A nanobody against ribonuclease Z

The target is a protein from Flavobacteriia annotated as ribonuclease Z, and the chain used here may be a single domain of it.

Target sequence: MIIEKTDIATVIRNEKLSILDFFSNFSKNYAKFKNENLILDFSKSKGVDKENILLFLPIVKQHKNNGRSIVIILNEIEADNFPDEIIVVPTLVEGIDIIEMENIERDLGF

The binder is a 114-residue nanobody with this starting sequence: DVQLQESGGGLVQAGGSLRLSCAASGSLDDMFIKGWWRQAPGKEREFVARILITGKTELADSVKGRFTISIDSAENTLALQMNRLKPEDTAVYYCFAFNFGEYWGQGTQVTVSS

A model of the two together, with the target as the first chain:
Amino acid sequence: MIIEKTDIATVIRNEKLSILDFFSNFSKNYAKFKNENLILDFSKSKGVDKENILLFLPIVKQHKNNGRSIVIILNEIEADNFPDEIIVVPTLVEGIDIIEMENIERDLGF
Amino acid sequence: DVQLQESGGGLVQAGGSLRLSCAASGSLDDMFIKGWWRQAPGKEREFVARILITGKTELADSVKGRFTISIDSAENTLALQMNRLKPEDTAVYYCFAFNFGEYWGQGTQVTVSS
């Protein structure tokens, strides 16, 4: 896992791991990320499918309940294929835009 | 903290069958990953079978077609049905569960005689 901290979010990139191995490593380390906005970047990952991404649903729900954003970067998979809780966008720029919008919404209390 | 306890190990002739069971102190359905690993003498612990929280099952190539993994939600137990056992299946079998941390059972010995 490649970790880059920015002012808006912590970006966690997968390049070499299977999605299951990435999920396991991320889950073991989740306590260090639980209070941050997160971008999980799978844009360079191979063999990603809907079932692999659905593994993240329990963590996504918990993270949102903690009052923080979590967004997944995937090329070529339509967001309509996932539960509403899982936000999937094709690029890092779009992921940052989602997080910025959610920060504003939280600041307004709605 | 989840506690796991295996049962059902023993001595069996090649070609025979055993059913392992794992009782858990916490909800197995809520675990992200639950399954079975094994360790033969002098070897590293190796993956055997797992169930993902999505319901997907995965088996190691060496046991596909011979082993079946299942979960009993009502009894909160994880089972491994092992058929057509070979001497190479001789190992300590460990129940495993994962949910932000790893949980391992004490292990149960399976010995397959030729």

The site is largely helical. It combines the nonpolar side chains of Leu20, Phe23, Leu54, Leu55, Pro58 and Ile59 with the more polar Ser24, Ser27, Lys28, Tyr30 and Glu51. All structures and binding outcomes here are computed rather than measured. Numbering is sequential along each chain and follows no antibody scheme. Each mutant is made from, and compared with, the best design so far, called the working design.

The first mutant combines Thr57Ile in CDR2 with Asn99His in CDR3, and it ranks better. Neither position makes a lasting contact with the target before or after, so the contacts do not explain the gain. Both changes enter the working design.

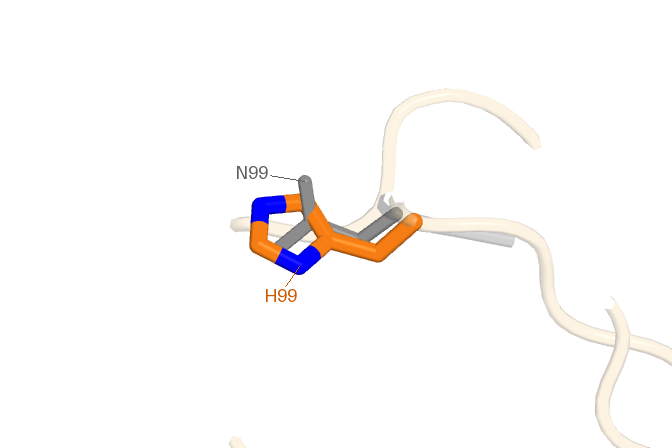
Asn99His is shown with the old side chain gray and the new one orange; target residues, blue in close-ups, are too distant to appear. Each close-up shows one of several predicted models, with close polar atoms joined by dashes; the text goes by what most predictions agree on, which may be fewer bonds.

Thr54Gly, in CDR2, is predicted to be strongly deleterious. The threonine rests against the target's Leu54 and Leu55, and with glycine the binder cannot be placed reliably. Loss of that packing, or a more flexible loop, may be responsible. Threonine stays.

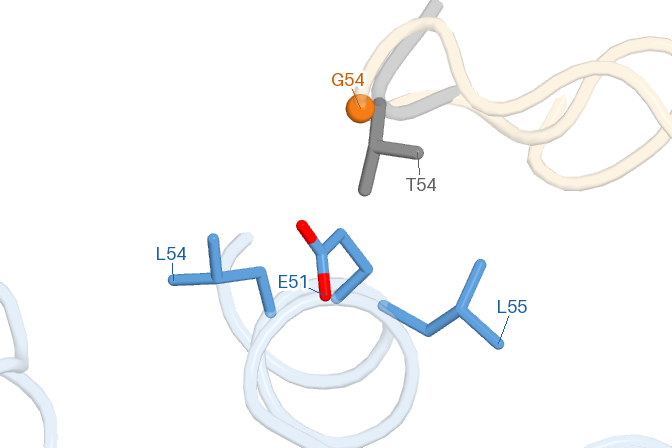
Thr54Gly is shown beside target Glu51, Leu54 and Leu55.

Phe98Thr, in CDR3, ranks worse and is dropped. The ring lies against target Ser24, Ser27 and Lys28, whereas threonine, probably too short, keeps no steady contact. The binder's Phe100 gains a contact with target Gln62, which evidently does not compensate.

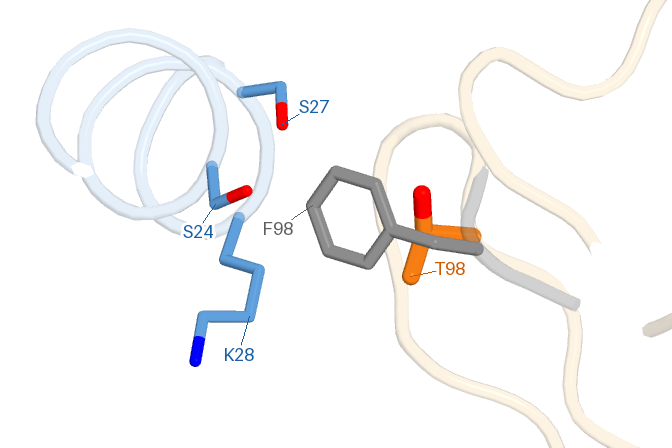
Phe98Thr is shown with target Ser24, Ser27 and Lys28.

Pairing Phe32Met in CDR1 with Phe98Tyr gives a mutant that ranks far worse. The binder's Phe32 normally bridges target Phe23, Ser27, Pro58 and Ile59. Methionine replaces its flat ring with a flexible chain, while tyrosine adds a hydroxyl at 98. No dependable complex emerges, and the pair is discarded without either change being singled out.

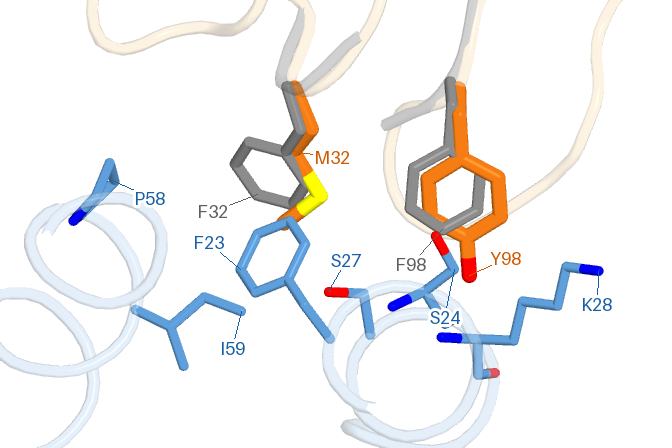
Phe32Met and Phe98Tyr are laid onto the earlier pose, near target Phe23, Ser27, Lys28 and Ile59.

Phe32Tyr with Phe100Trp is predicted to be highly deleterious. In the working design, Phe100 of CDR3 meets target Ser27, Tyr30 and Ile59, sharing two partners with Phe32. Enlarging both rings may crowd this patch, although the mutant's placement is too uncertain to tell. Both phenylalanines remain.

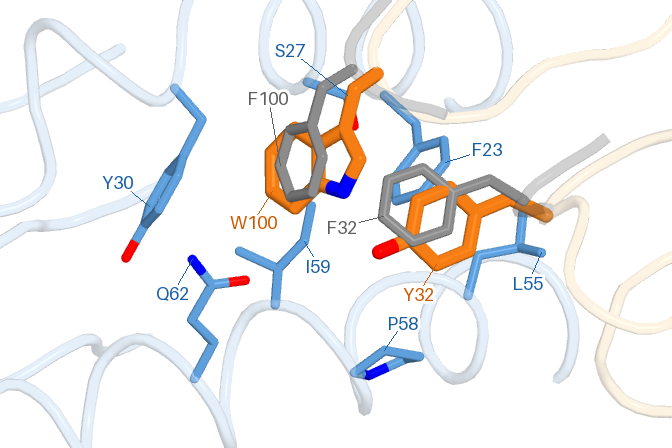
Phe32Tyr and Phe100Trp appear among target Phe23, Ser27, Tyr30, Pro58 and Ile59.

The CDR2 change Lys56Tyr ranks worse. Lysine only grazes target Asp49 and Glu51. Tyrosine settles against Glu51, but the binder's Thr54 loses its contact with target Leu55. That loss, or the removal of a positive charge beside two carboxylates, may outweigh the new packing. Lysine is retained.

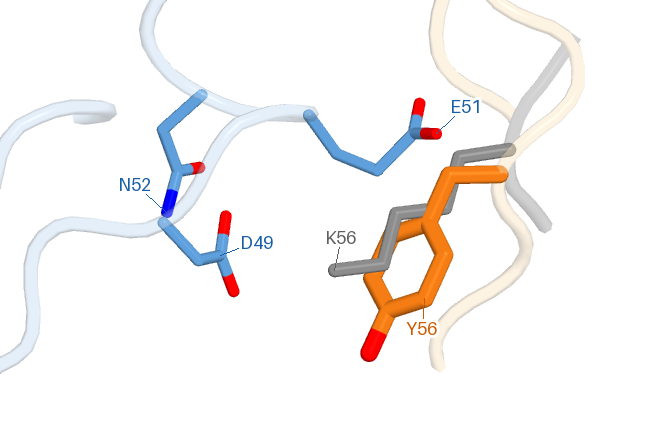
Lys56Tyr is shown with target Asp49, Glu51 and Asn52.

Phe98Leu is predicted to be beneficial. Leucine keeps the contacts with target Ser24 and Lys28 and exchanges Ser27 for Phe23, while the binder's Phe100 reaches target Gln62. Longer and less polar than threonine, leucine seems able to engage the nonpolar surface here without needing a ring. It joins the working design.

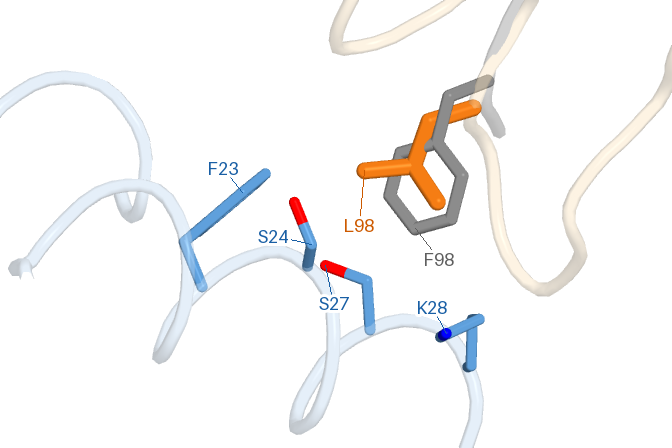
Phe98Leu is shown with target Phe23, Ser24, Ser27 and Lys28.

Together, Ile33Ala in CDR1 and Phe100Thr rank far worse. The isoleucine covers target Leu20, and the phenylalanine spans target Ser27, Tyr30, Ile59 and Gln62. Shortening both presumably strips packing from two parts of the site. The binding mode becomes uncertain, and neither change is kept.

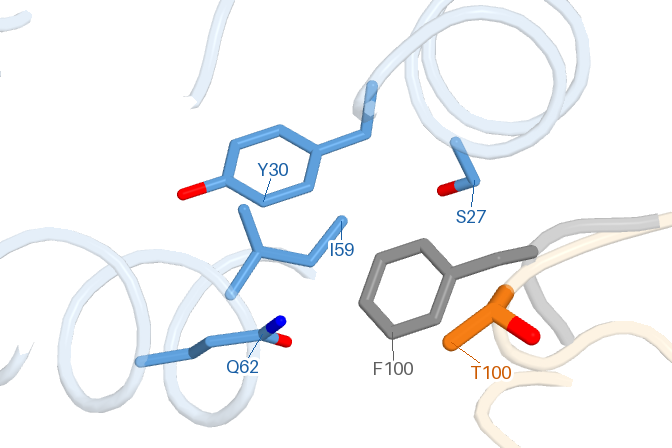
Phe100Thr is shown with target Ser27, Tyr30, Ile59 and Gln62.

Arg50Tyr, in CDR2, is predicted to be deleterious and is set aside. Both side chains lean on target Leu20, so the contacts leave the preference for arginine unexplained.

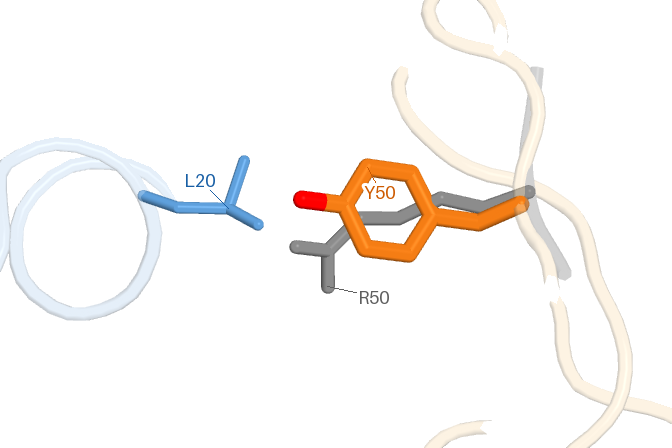
Arg50Tyr is shown next to target Leu20.

A mutant carrying Leu52Phe in CDR2 and Leu98Ala ranks far worse. The binder's Leu52 touches target Leu20 and Leu55, where a ring may be too bulky, and alanine at 98 probably falls short of target Phe23, Ser24 and Lys28. Either change could account for the poorly defined complex. Both leucines stay.

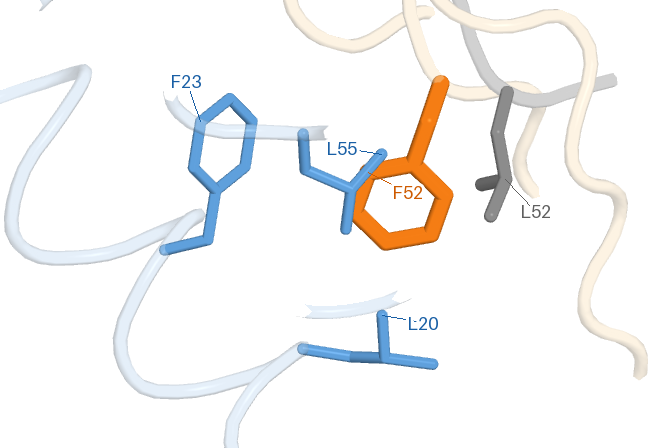
Leu52Phe appears with target Leu20, Phe23 and Leu55.

For Phe100Lys, the prediction is strongly deleterious. A flexible, charged chain replaces the ring beside target Tyr30 and Ile59, and no reliable arrangement is found. Lost ring packing and the cost of burying a charge are plausible causes. The change is rejected.

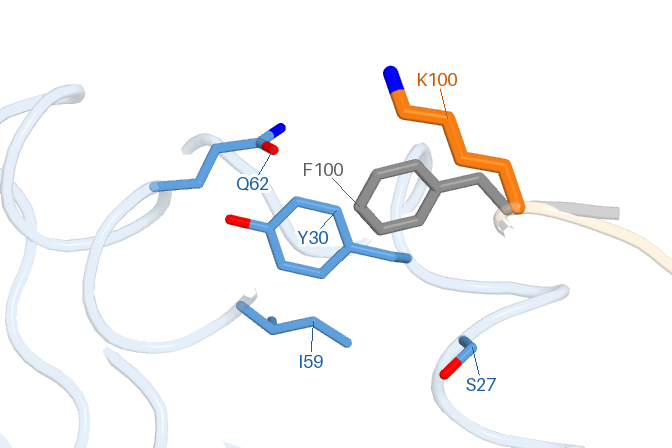
Phe100Lys is laid onto the earlier pose, with target Ser27, Tyr30, Ile59 and Gln62.

His99Leu is predicted to be neutral. Either residue merely brushes target Ser27, which suggests that this side chain matters little. Elsewhere, binder Lys56 trades packing against target Glu51 for a salt bridge to Asp49, and binder Phe100 loses target Gln62. The working design keeps histidine.

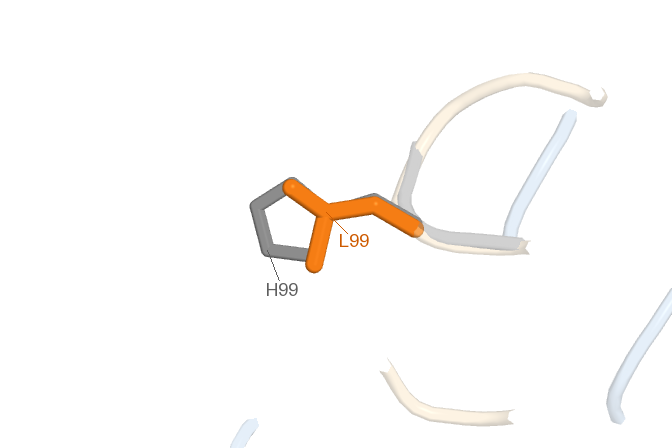
His99Leu is shown with no target residue near enough to draw.

Gly101Leu, in CDR3, ranks about the same and is not adopted. Glycine has only a marginal contact with target Lys28, and leucine finds no steady partner, so its added surface appears to go unused. Binder Lys56 gains a salt bridge to target Asp49, while binder Leu98 loses target Phe23.

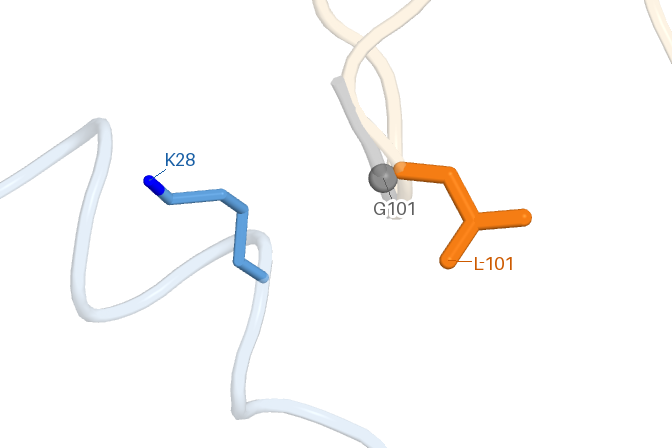
Gly101Leu is shown near target Lys28.

Combining Arg50Trp with Gly101Pro is predicted to be severely deleterious. Tryptophan brings a large ring to the position facing target Leu20, and proline restricts the CDR3 backbone where glycine leaves it free. Either could disturb the fit, but the model is too uncertain to decide. Both are dropped.

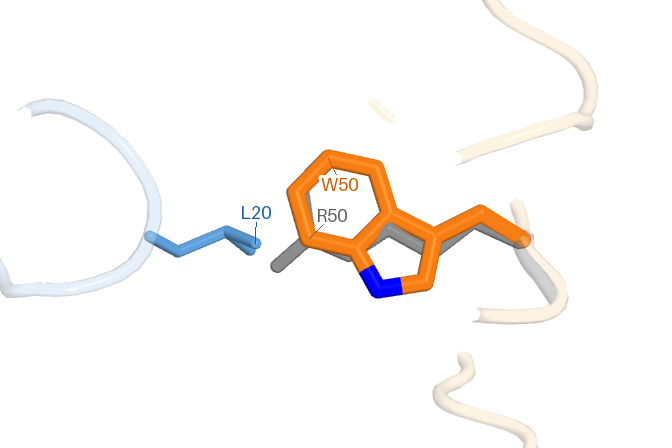
Arg50Trp is laid onto the earlier pose beside target Leu20.

With Thr54Met and Phe100Tyr, the design ranks better. Methionine keeps the contacts with target Leu54 and Leu55 and offers them a longer, less polar chain. Tyrosine preserves the ring's packing against target Ser27, Tyr30 and Ile59 and forms a hydrogen bond to Gln62. Binder Lys56 gains a salt bridge to target Asp49 and a hydrogen bond to Asn52, although binder Glu58 now lies near the like-charged Asp49. The gain cannot be assigned to either change alone, and both are carried forward.

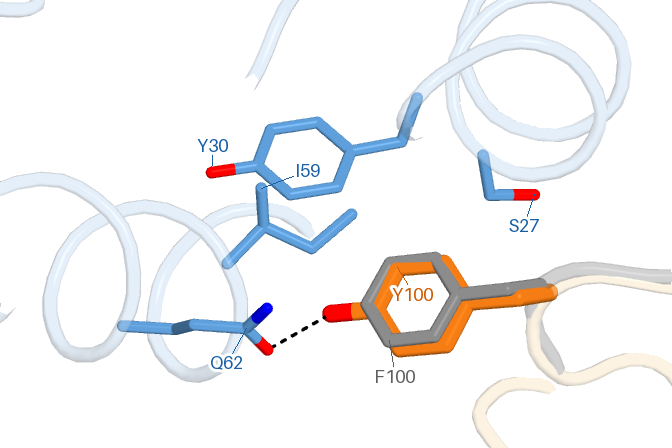
Phe100Tyr is shown with target Ser27, Tyr30, Ile59 and Gln62.

Glu58Leu in CDR2 with Glu102Arg in CDR3 ranks far worse. The first removes the negative charge near target Asp49, while the second turns the salt-bridge partner of target Lys28 into a like charge. This reversal is a plausible reason why the binder is no longer placed with confidence, but the two effects are not separated. Both glutamates remain.

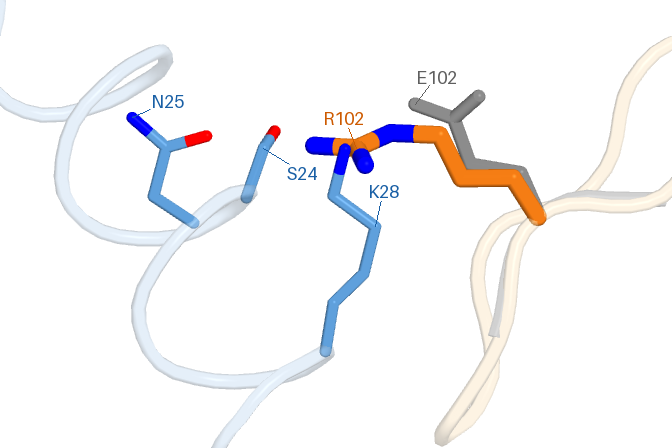
Glu102Arg is laid onto the earlier pose, with target Ser24, Asn25 and Lys28.

Phe32Trp plus Tyr100Asp is predicted to be strongly deleterious. Of the two rings that share target Ser27 and Ile59, one grows and the other gives way to a short carboxylate. Crowding, lost packing or a buried charge could each explain the ill-defined complex. The working design is unchanged.

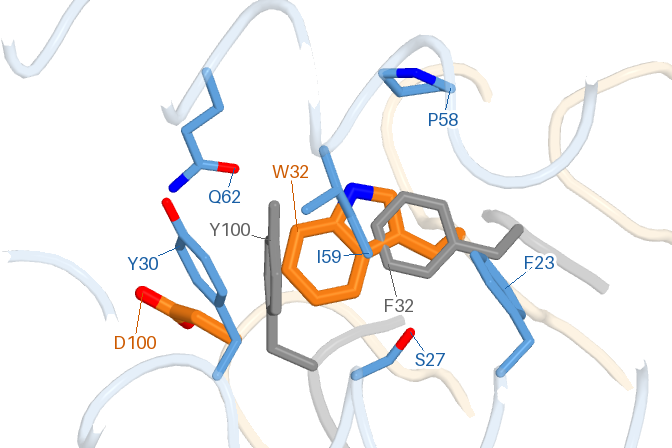
Phe32Trp and Tyr100Asp appear among target Phe23, Ser27, Tyr30, Pro58, Ile59 and Gln62.

The CDR2 pair Arg50Lys and Ile53Glu ranks far worse and is discarded. Lysine keeps the charge beside target Leu20 but lacks arginine's flat guanidinium group. The binder's Ile53 rests on target Pro58, a nonpolar surface likely to suit glutamate poorly. No trustworthy structure shows which matters more.

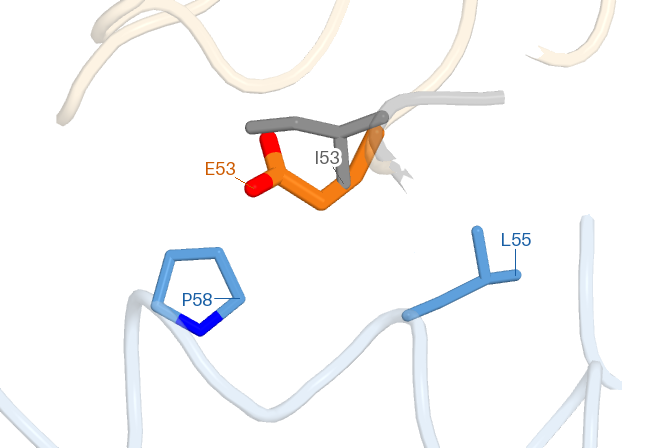
Ile53Glu is shown with target Leu55 and Pro58.

Phe32Tyr on its own is predicted to be highly deleterious. A single hydroxyl, added to the ring that sits among target Phe23, Ser27, Pro58 and Ile59, is enough to leave the binding mode unresolved. This pocket probably lacks either the room or a suitable hydrogen-bond partner for it. Phenylalanine stays.

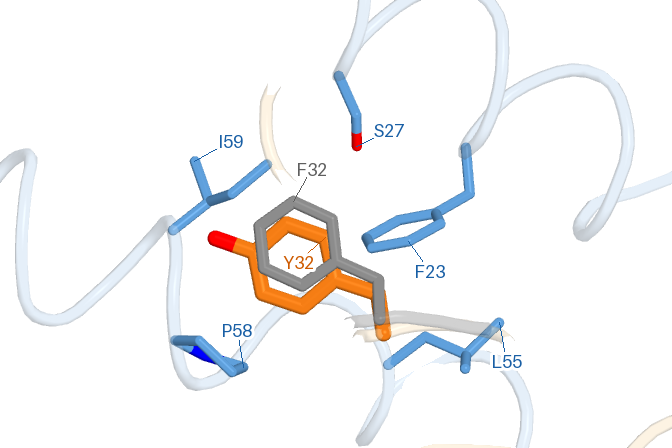
Phe32Tyr is shown with target Phe23, Ser27, Leu55, Pro58 and Ile59.

The best design overall carries Thr54Met, Thr57Ile, Phe98Leu, Asn99His and Phe100Tyr. It ranks far better than the start, and its interface is predicted with confidence.

Final sequence: DVQLQESGGGLVQAGGSLRLSCAASGSLDDMFIKGWWRQAPGKEREFVARILIMGKIELADSVKGRFTISIDSAENTLALQMNRLKPEDTAVYYCFALHYGEYWGQGTQVTVSS

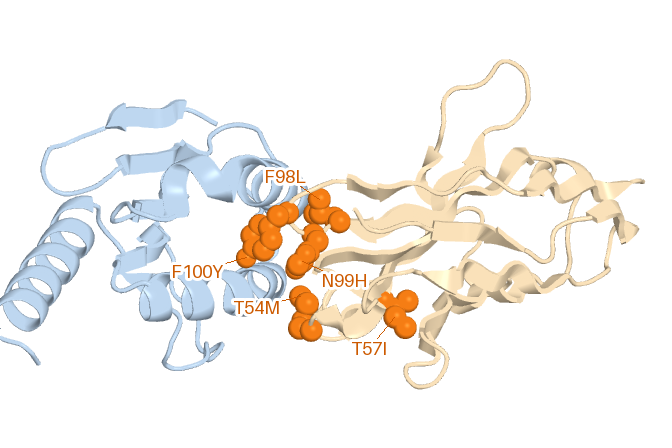
The final complex is shown with the target pale blue, the binder pale orange and the side chains that differ from the start as orange spheres.

Against this target, the predictions favor a closely fitted nonpolar core. Binder position 32 prefers phenylalanine and does not accept even tyrosine. Position 100 favors a six-membered aromatic ring, with tyrosine able to hydrogen-bond to target Gln62. At 98, leucine does better than phenylalanine, and threonine does worse. Position 54 needs a side chain, such as methionine or threonine, against target Leu54 and Leu55. The binder's Ile33, Leu52 and Ile53 cover target Leu20, Leu55 and Pro58, though none is tested alone, and arginine is preferred to tyrosine at 50.

Around this core, the predictions favor keeping complementary charges, with binder Lys56 beside target Asp49 and Glu51 and binder Glu102 beside target Lys28. Leucine at binder position 99 or 101 brings no predicted gain. The changes to avoid are those that cut packing side chains down to small ones, enlarge the ring at 32 or put a charge into the nonpolar core.